Notes on a minibinder against an ABC transporter ATP-binding protein

The target was an ABC transporter ATP-binding protein from the Terrabacteria group, possibly one domain of it. Proteins of this family use ATP to power transport across membranes.

Target sequence: SLFLYFDLTVQQMVMLGRTPHKKLLESDKREDYAIVEEALARTNLIDYKDRSYLSLSGGEKQRVNLARTIAQQPKFMILDEPTNHLDIRYQLEILSCVKGLNIGVLAALHDLEMAAHYCDYLYAIKNGEVYAHGTPDQVLTPETIESLYQVKCQTYINPVTNGLGFAFGI

The starting design was an 81-residue minibinder.

Starting design: MSEKKLTLEDFAKGKGNAFIIALTKAKIEEPEGDDIRVPITDDPHEQFKKIATAILLQLYEQGQITKEEYENTDYINFNKQ

Predicted structure:
Amino acid sequence: SLFLYFDLTVQQMVMLGRTPHKKLLESDKREDYAIVEEALARTNLIDYKDRSYLSLSGGEKQRVNLARTIAQQPKFMILDEPTNHLDIRYQLEILSCVKGLNIGVLAALHDLEMAAHYCDYLYAIKNGEVYAHGTPDQVLTPETIESLYQVKCQTYINPVTNGLGFAFGI
Amino acid sequence: MSEKKLTLEDFAKGKGNAFIIALTKAKIEEPEGDDIRVPITDDPHEQFKKIATAILLQLYEQGQITKEEYENTDYINFNKQ
């Protein structure tokens, strides 16, 4: 297959989010740059804007992809595993950024402590149905977790976050 | 597998579960989820998308999100490209 290398800067990659929203020719160009600058700021990418996208780590590329999405100015987002395959630092940065957007988001998360810390409301899904829903405290109980994952579970207070923590066993 | 991370692939195989989470500040006030049911599929990303879409519709029907929010929802699969 043909693979094309595009050595786009981070700014150019984020600007791709504006393509579907071109309304007017001249004024949209200035507005688009302002929106892209905001997206870069929200994702802590201002200092990266002139860097080659291809030179970035996987976590940095994920932040650029989020910035491009923000530049699209969505009213609600559905995020399919936004933290998958990232180290812990990038996972925390992505979730903190998403929470700071103050728009509605439904995200697939697999880390229970991150779900408890960053999310306002949870749906626990089992066999295609909502098994439990509510606030993190209401959903992430030992009883629910044991039913979902077939493990032993106790909760505790995480001394670093002062939030809900989980201990697992078989 | 006994690792601490569970994936949507685990969910699709019928051995695990996925959490679908709403990240909002002020718009979600005790939404309901009791009647949400979707067909099981082998593709975990399609499974998540179907469930998330059903939840989104219910939030809209309950007045928890606006028509504009419902109609202007972006789906982003971070596992692509």
């Amino acid at each position: 297959s043909l693979f094309l290398y595009f050595d786009l800067t981070v700014q150019q990659m984020v600007m791709l989010g504006r393509t579907p929203h071109k309304k007017l020719l001249e004024s949209d160009k200035r507005e688009d740059y302002a929106i892209v600058e905001e997206a870069l700021a929200r994702t802590n990418l201002i200092d990266y804007k002139d860097r080659s996208y291809l030179s970035l780590s996987g976590g940095e590329k994920q932040r650029v992809n989020l910035a491009r999405t923000i530049a699209q100015q969505p009213k609600f987002m559905i995020l399919d595993e936004p933290t998958n395959h990232l180290d812990i630092r990038y996972q925390l940065e992505i979730l903190s950024c998403v929470k700071g957007l103050n728009i509605g988001v439904l995200a697939a998360l697999h880390d229970l402590e991150m779900a408890a810390h960053y999310c306002d409301y949870l749906y626990a899904i089992k066999n295609g149905e909502v098994y439990a829903h509510g606030t993190p405290d209401q959903v992430l109980t030992p009883e629910t977790i044991e039913s979902l994952y077939q493990v032993k579970c106790q909760t505790y207070i995480n001394p670093v976050t002062n939030g809900l923590g989980f201990a697992f066993g078989i | 597998m006994s690792e601490k991370k569970l994936t949507l692939e685990d969910f699709a195989k019928g051995k695990g579960n996925a959490f679908i989470i709403a990240l909002t500040k002020a718009k979600i006030e005790e939404p309901e989820g009791d009647d949400i049911r979707v067909p099981i599929t082998d593709d975990p990303h399609e499974q998540f998308k179907k469930i998330a879409t059903a939840i989104l519709l219910q939030l809209y029907e309950q007045g928890q999100i606006t028509k504009e929010e419902y109609e202007n929802t972006d789906y982003i699969n971070f596992n692509k490209q």

Computation, not experiment, supplied every structure and every binding outcome in these notes.

The starting design met the target through two strands and two helices. The binder's first strand, A18 to T24, formed backbone hydrogen bonds with target residues including V105, A107, L109, Y123 and I125. Its second, T73 to N77, paired with the target's F76, I78 and D80. Between them in sequence, helix 1 set F48, A52, I55 and L56 against the target's I78, L106, Y123 and F76. Two salt bridges, binder R37 to target E129 and binder E68 to target K75, added charge pairing. Each mutant below was compared with the reference, meaning the best design so far.

For the binder carrying E3K + I20L + I40L, predicted association with the target was on par with the reference, which was kept. I20, in strand 1, had touched the target's L106 and I125; L20 made only light contact with A107, Y123 and A124. Loop residue L40 stayed on the target's N127, and position 3 had no steady contact either way. Leucine is as greasy as isoleucine, which may be why the swaps cost little.

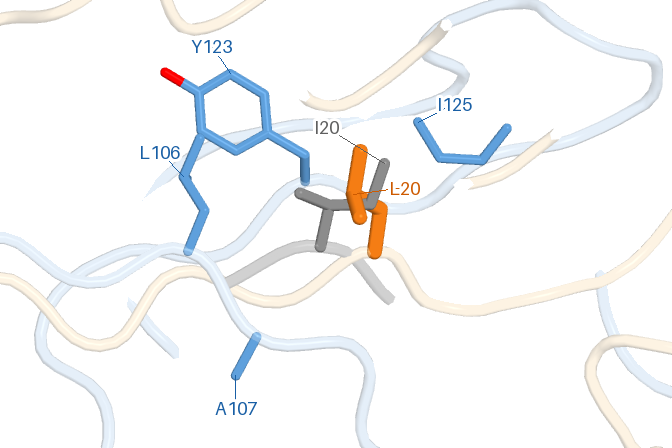
Close-up of I20L, with the old side chain in gray, the new one in orange, and the target's L106, A107, Y123 and I125 in blue. Throughout, dashed lines are the polar contacts of just the one model drawn; the text follows the consensus of the predictions, so the two can differ.

F11N + I40S probably made no difference to binding, by prediction, and the reference was unchanged. Both positions lie in loops. F11 had rested on the target's I125, and N11 lost that contact; S40 only grazed N127, where I40 had sat more firmly. The predicted interface apparently did not depend much on either side chain.

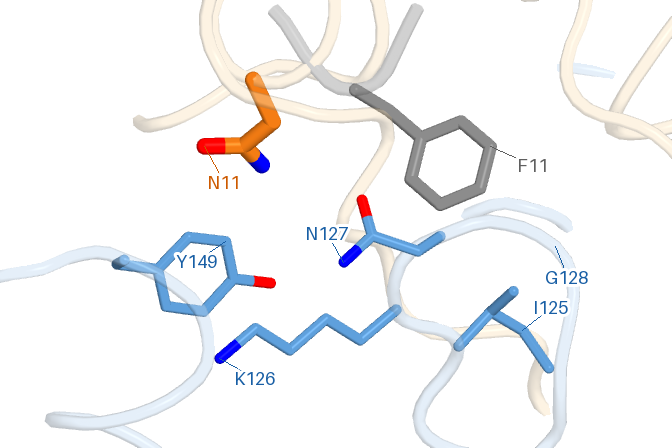
Close-up of F11N, with the target's I125, K126, N127, G128 and Y149.

Were the binder to take on K5R + F48Y + D74Q, the predicted result would be no change in binding, so the reference stood. R5, in a loop, gained a salt bridge with the target's D111 and a hydrogen bond to Q91. On helix 1, Y48 kept F48's contacts and its side chain bonded to the backbone of L79, L106 and A108. Q74, in strand 2, added contact with T69. The contacts do not explain why these additions brought no gain.

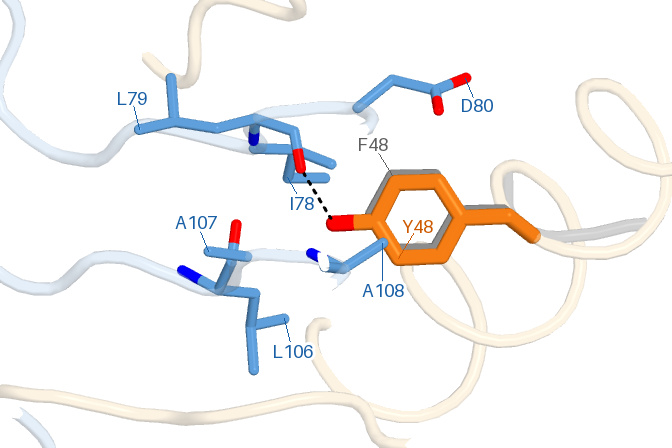
Close-up of F48Y, with the target's I78, L79, D80, L106, A107 and A108.

As long as T24F + I51N was included, the binder was predicted to outbind the reference, and this mutant became the new reference. At the end of strand 1, T24 had offered only a backbone hydrogen bond to the target's D120. F24 lay against V98, K99, V105, Y118 and C119 and paired with V105 through its backbone. On helix 1, N51 kept I125 and its side chain bonded to the backbone of G128. A large aromatic ring covering apolar V98 and V105 plausibly helped, but the two mutations were not separated.

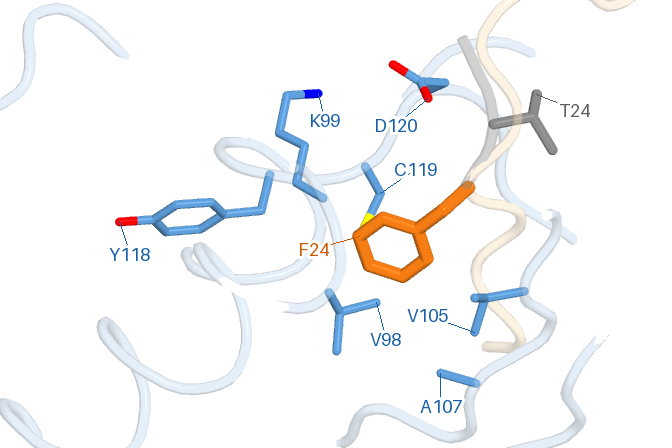
Close-up of T24F, with the target's V98, K99, V105, A107, Y118, C119 and D120.

For the binder carrying F11N + A52L + F78L, predicted association with the target was strongly disfavored relative to the reference, which was retained. Loop residue F78 had touched the target's Q62, L79 and P82 and paired with D80; L78 shifted to Q62, N65 and L66 and lost that pairing. L52, on helix 1, reached L106 as well as I78, while neighboring H45 and F48 lost contacts with D80, L79 and A107. The bulkier L52 may have disturbed the helix, though the damage cannot be assigned to one mutation.

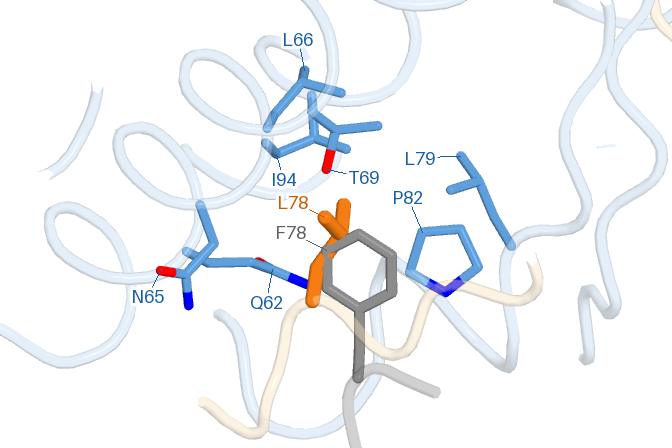
Close-up of F78L, with the target's Q62, N65, L66, T69, L79, P82 and I94.

I28V + R37F + I65E probably impaired binding severely, by prediction, and the reference was kept. All three sit in loops: I28 had touched the target's Y121, R37 had formed a salt bridge with E129, and I65 had rested on F76. The model did not settle on a dependable arrangement for this mutant, so its new contacts cannot be read. Losing R37's positive charge opposite E129 is one plausible contributor among three.

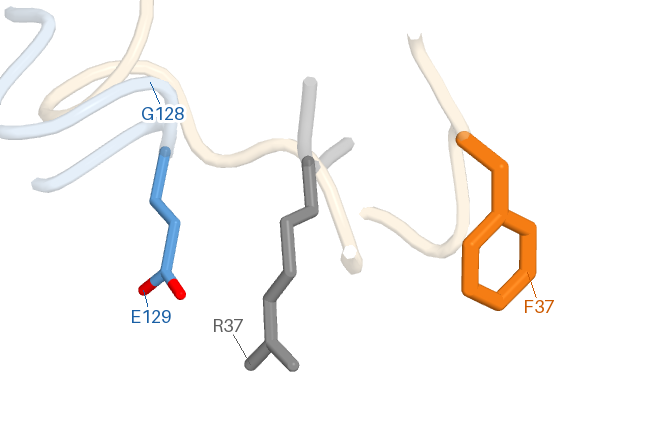
Close-up of R37F laid onto the earlier design's pose, with the target's G128 and E129.

Were the binder to take on L6Y + K25Y + A26P, the predicted result would be an improvement in binding, and all three mutations were carried forward in a new reference. Loop residue K25 had made a backbone hydrogen bond to the target's D120; Y25 kept it and laid its side chain on F76 and G104. P26 gained contact with D120. Position 6 touched nothing steadily before or after. The tyrosine ring beside aromatic F76 may have contributed, but the mutations were tried together.

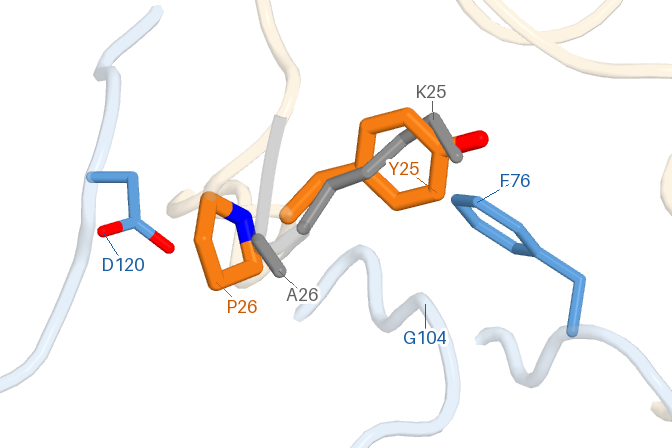
Close-up of K25Y and A26P, with the target's F76, G104 and D120.

As long as I36V + F48N was included, the binder was predicted to track the reference closely, and the reference did not change. V36, in a loop, still touched the target's V130 but lost their backbone pairing. On helix 1, N48 gave up I78, L79 and A107, kept D80 and A108, and hydrogen-bonded to D80 and E81. Those polar contacts may have offset the lost greasy ones.

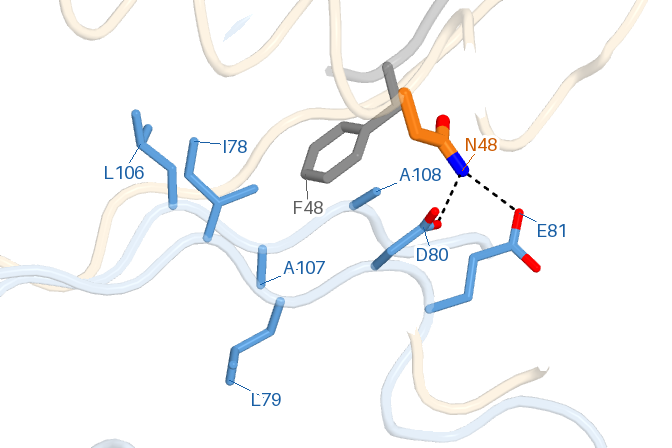
Close-up of F48N, with the target's I78, L79, D80, E81, L106, A107 and A108.

For the binder carrying F24V + I28V + L56M, predicted association with the target was disfavored relative to the reference, which stayed in place. V24 kept K99 and V105 but lost V98, Y118 and C119. Nearby Y25 lost F76 and its backbone hydrogen bond to D120. V28 and M56 held the old contacts of I28 and L56. Valine is probably too small to cover what phenylalanine covered.

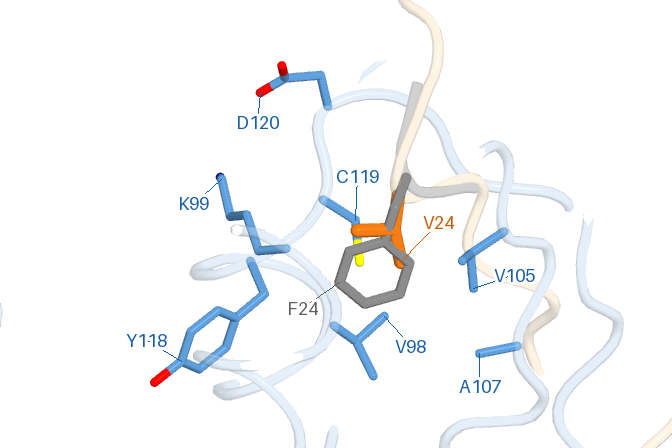
Close-up of F24V, with the target's V98, K99, V105, A107, Y118, C119 and D120.

F24T + Y25K + I40L probably impaired binding, by prediction, leaving the reference as it was. T24 kept V105 and hydrogen-bonded to the target's D120, but lost V98, K99, Y118 and C119. K25 held G104 and the backbone bond to D120, without F76. L40 still sat on N127. The loss of two aromatic side chains fits the decline, though their shares are unknown.

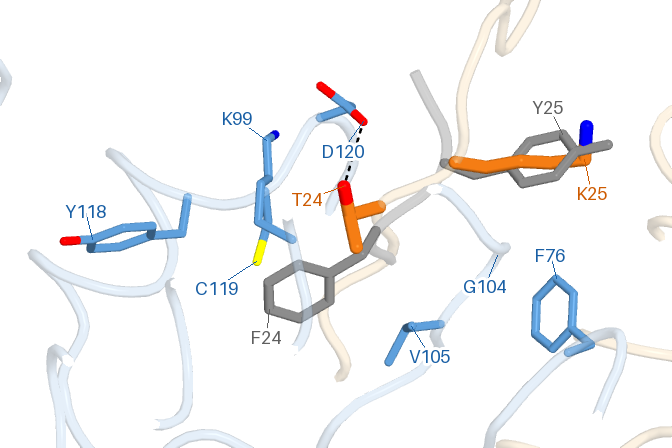
Close-up of F24T and Y25K, with the target's F76, K99, G104, V105, Y118, C119 and D120.

Were the binder to take on A18E + F19L + L23Q, the predicted result would be a heavy loss of binding, so the reference was kept. All three lie in strand 1. E18 stayed on the target's L148 and Y149, and L19 on I125. Q23 kept L106 and Y121 and added a hydrogen bond to Y123. Placing a polar side chain against greasy L106 may have been costly, but the mutations are not separable.

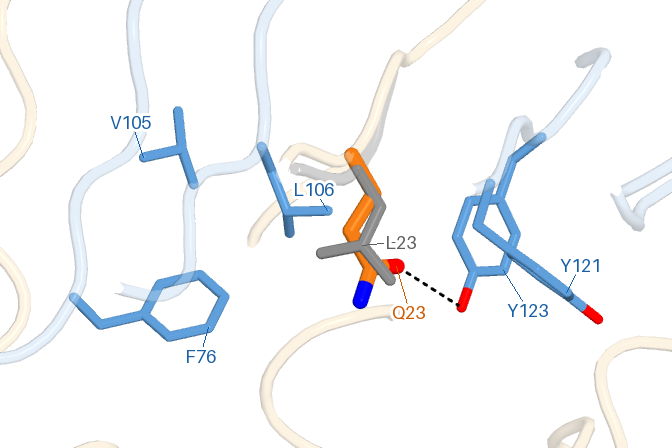
Close-up of L23Q, with the target's F76, V105, L106, Y121 and Y123.

As long as F24M + I40V was included, the binder was predicted to track the reference closely; the reference was not replaced. M24 lost the target's K99 and Y118 but kept V98, V105 and C119, along with the backbone pairing to V105. V40 remained on N127. A long, apolar methionine can probably cover much of the same surface as phenylalanine.

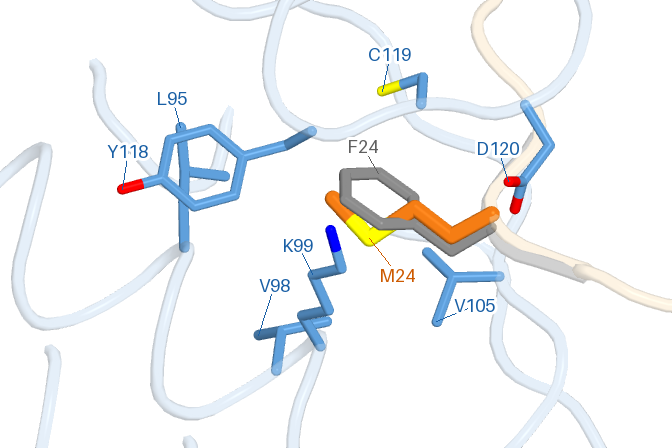
Close-up of F24M, with the target's L95, V98, K99, V105, Y118, C119 and D120.

For the binder carrying A22Y + L23S, predicted association with the target was disfavored relative to the reference, which was retained. In strand 1, Y22 kept A22's contacts and added A115 and L122 on the target. S23 kept its backbone pairing with D120 and Y121 but lost L106. The small, polar serine probably left that greasy surface less covered, although Y22 may also have played a part.

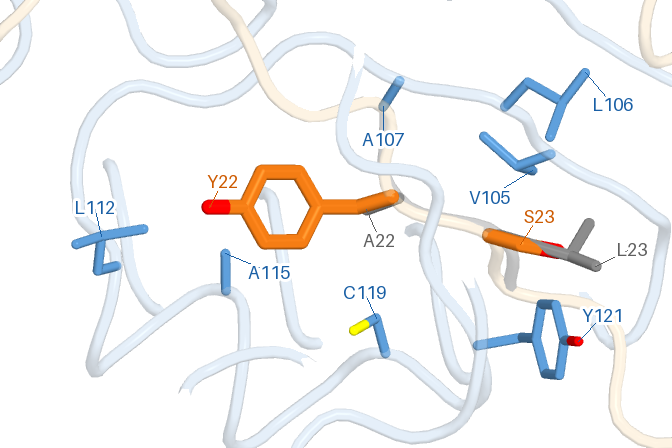
Close-up of A22Y and L23S, with the target's V105, L106, A107, L112, A115, C119 and Y121.

F24T + N51I + D74A probably impaired binding, by prediction, and the reference stood. T24 lost its side-chain coverage of V98, K99, V105 and C119, though it hydrogen-bonded to the backbone of Y118. I51 still touched I125 and G128 but lost the bond to G128's backbone. A74 kept D74's contacts. Less greasy coverage at position 24 is a likely factor, not an isolated one.

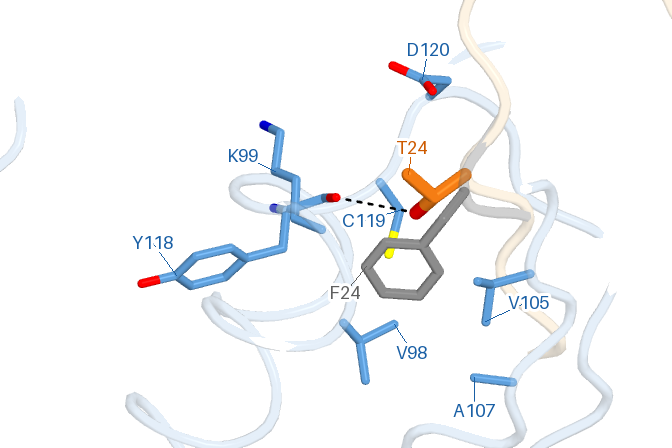
Close-up of F24T, with the target's V98, K99, V105, A107, Y118, C119 and D120.

Were the binder to take on F19Y + L23K, the predicted result would be a heavy loss of binding, and the reference was kept. Y19 held F19's place on the target's I125. K23 kept its backbone pairing and Y121 but lost L106, while Y25 lost F76 and both Y25 and P26 lost D120. A charged lysine suits a greasy surface poorly, which may account for much of the loss.

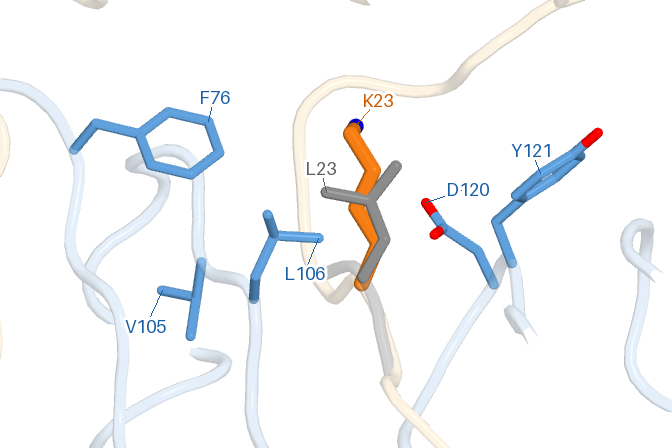
Close-up of L23K, with the target's F76, V105, L106, D120 and Y121.

As long as F19H + E68D was included, the binder was predicted to track the reference closely, and the reference remained unchanged. H19 kept both the contact and the backbone pairing with the target's I125. On helix 2, D68 kept the salt bridge with K75, as expected from its unchanged negative charge.

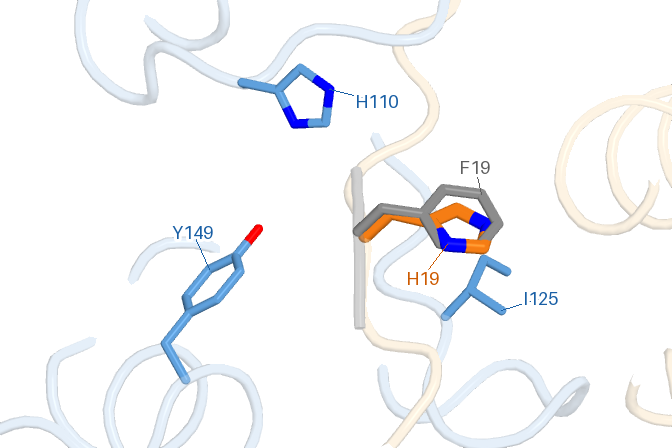
Close-up of F19H, with the target's H110, I125 and Y149.

The overall best was therefore the starting design with T24F + I51N and L6Y + K25Y + A26P. It was predicted to bind far better than the start.

Final design: MSEKKYTLEDFAKGKGNAFIIALFYPKIEEPEGDDIRVPITDDPHEQFKKNATAILLQLYEQGQITKEEYENTDYINFNKQ

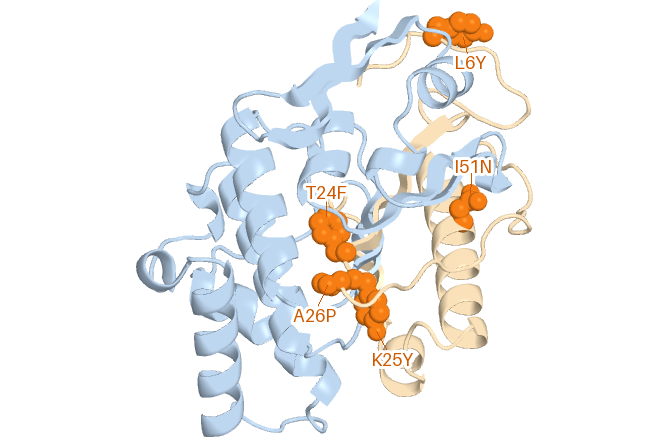
The whole final complex, with the target in pale blue, the binder in pale orange, and the side chains that differ from the start as orange spheres.

What does this target want from a binder? The predictions favor a large, apolar side chain at position 24, facing the target's V98 and V105: phenylalanine or methionine, not valine or threonine. They favor leucine at 23, against L106; glutamine, serine and lysine there all came with losses, though always beside another mutation. Tyrosine at 25, near F76, and asparagine at 51, near G128, both arrived in improved mutants, but neither was tested alone. An acid at 68 suits K75, and keeping arginine at 37 opposite E129 looks prudent. Positions 40 and 48 appear tolerant, and histidine was accepted at 19. The main things to avoid are polar or charged side chains against L106, small ones at 24, and, more tentatively, changes to A52 and F78, which were altered together in a mutant that fared far worse.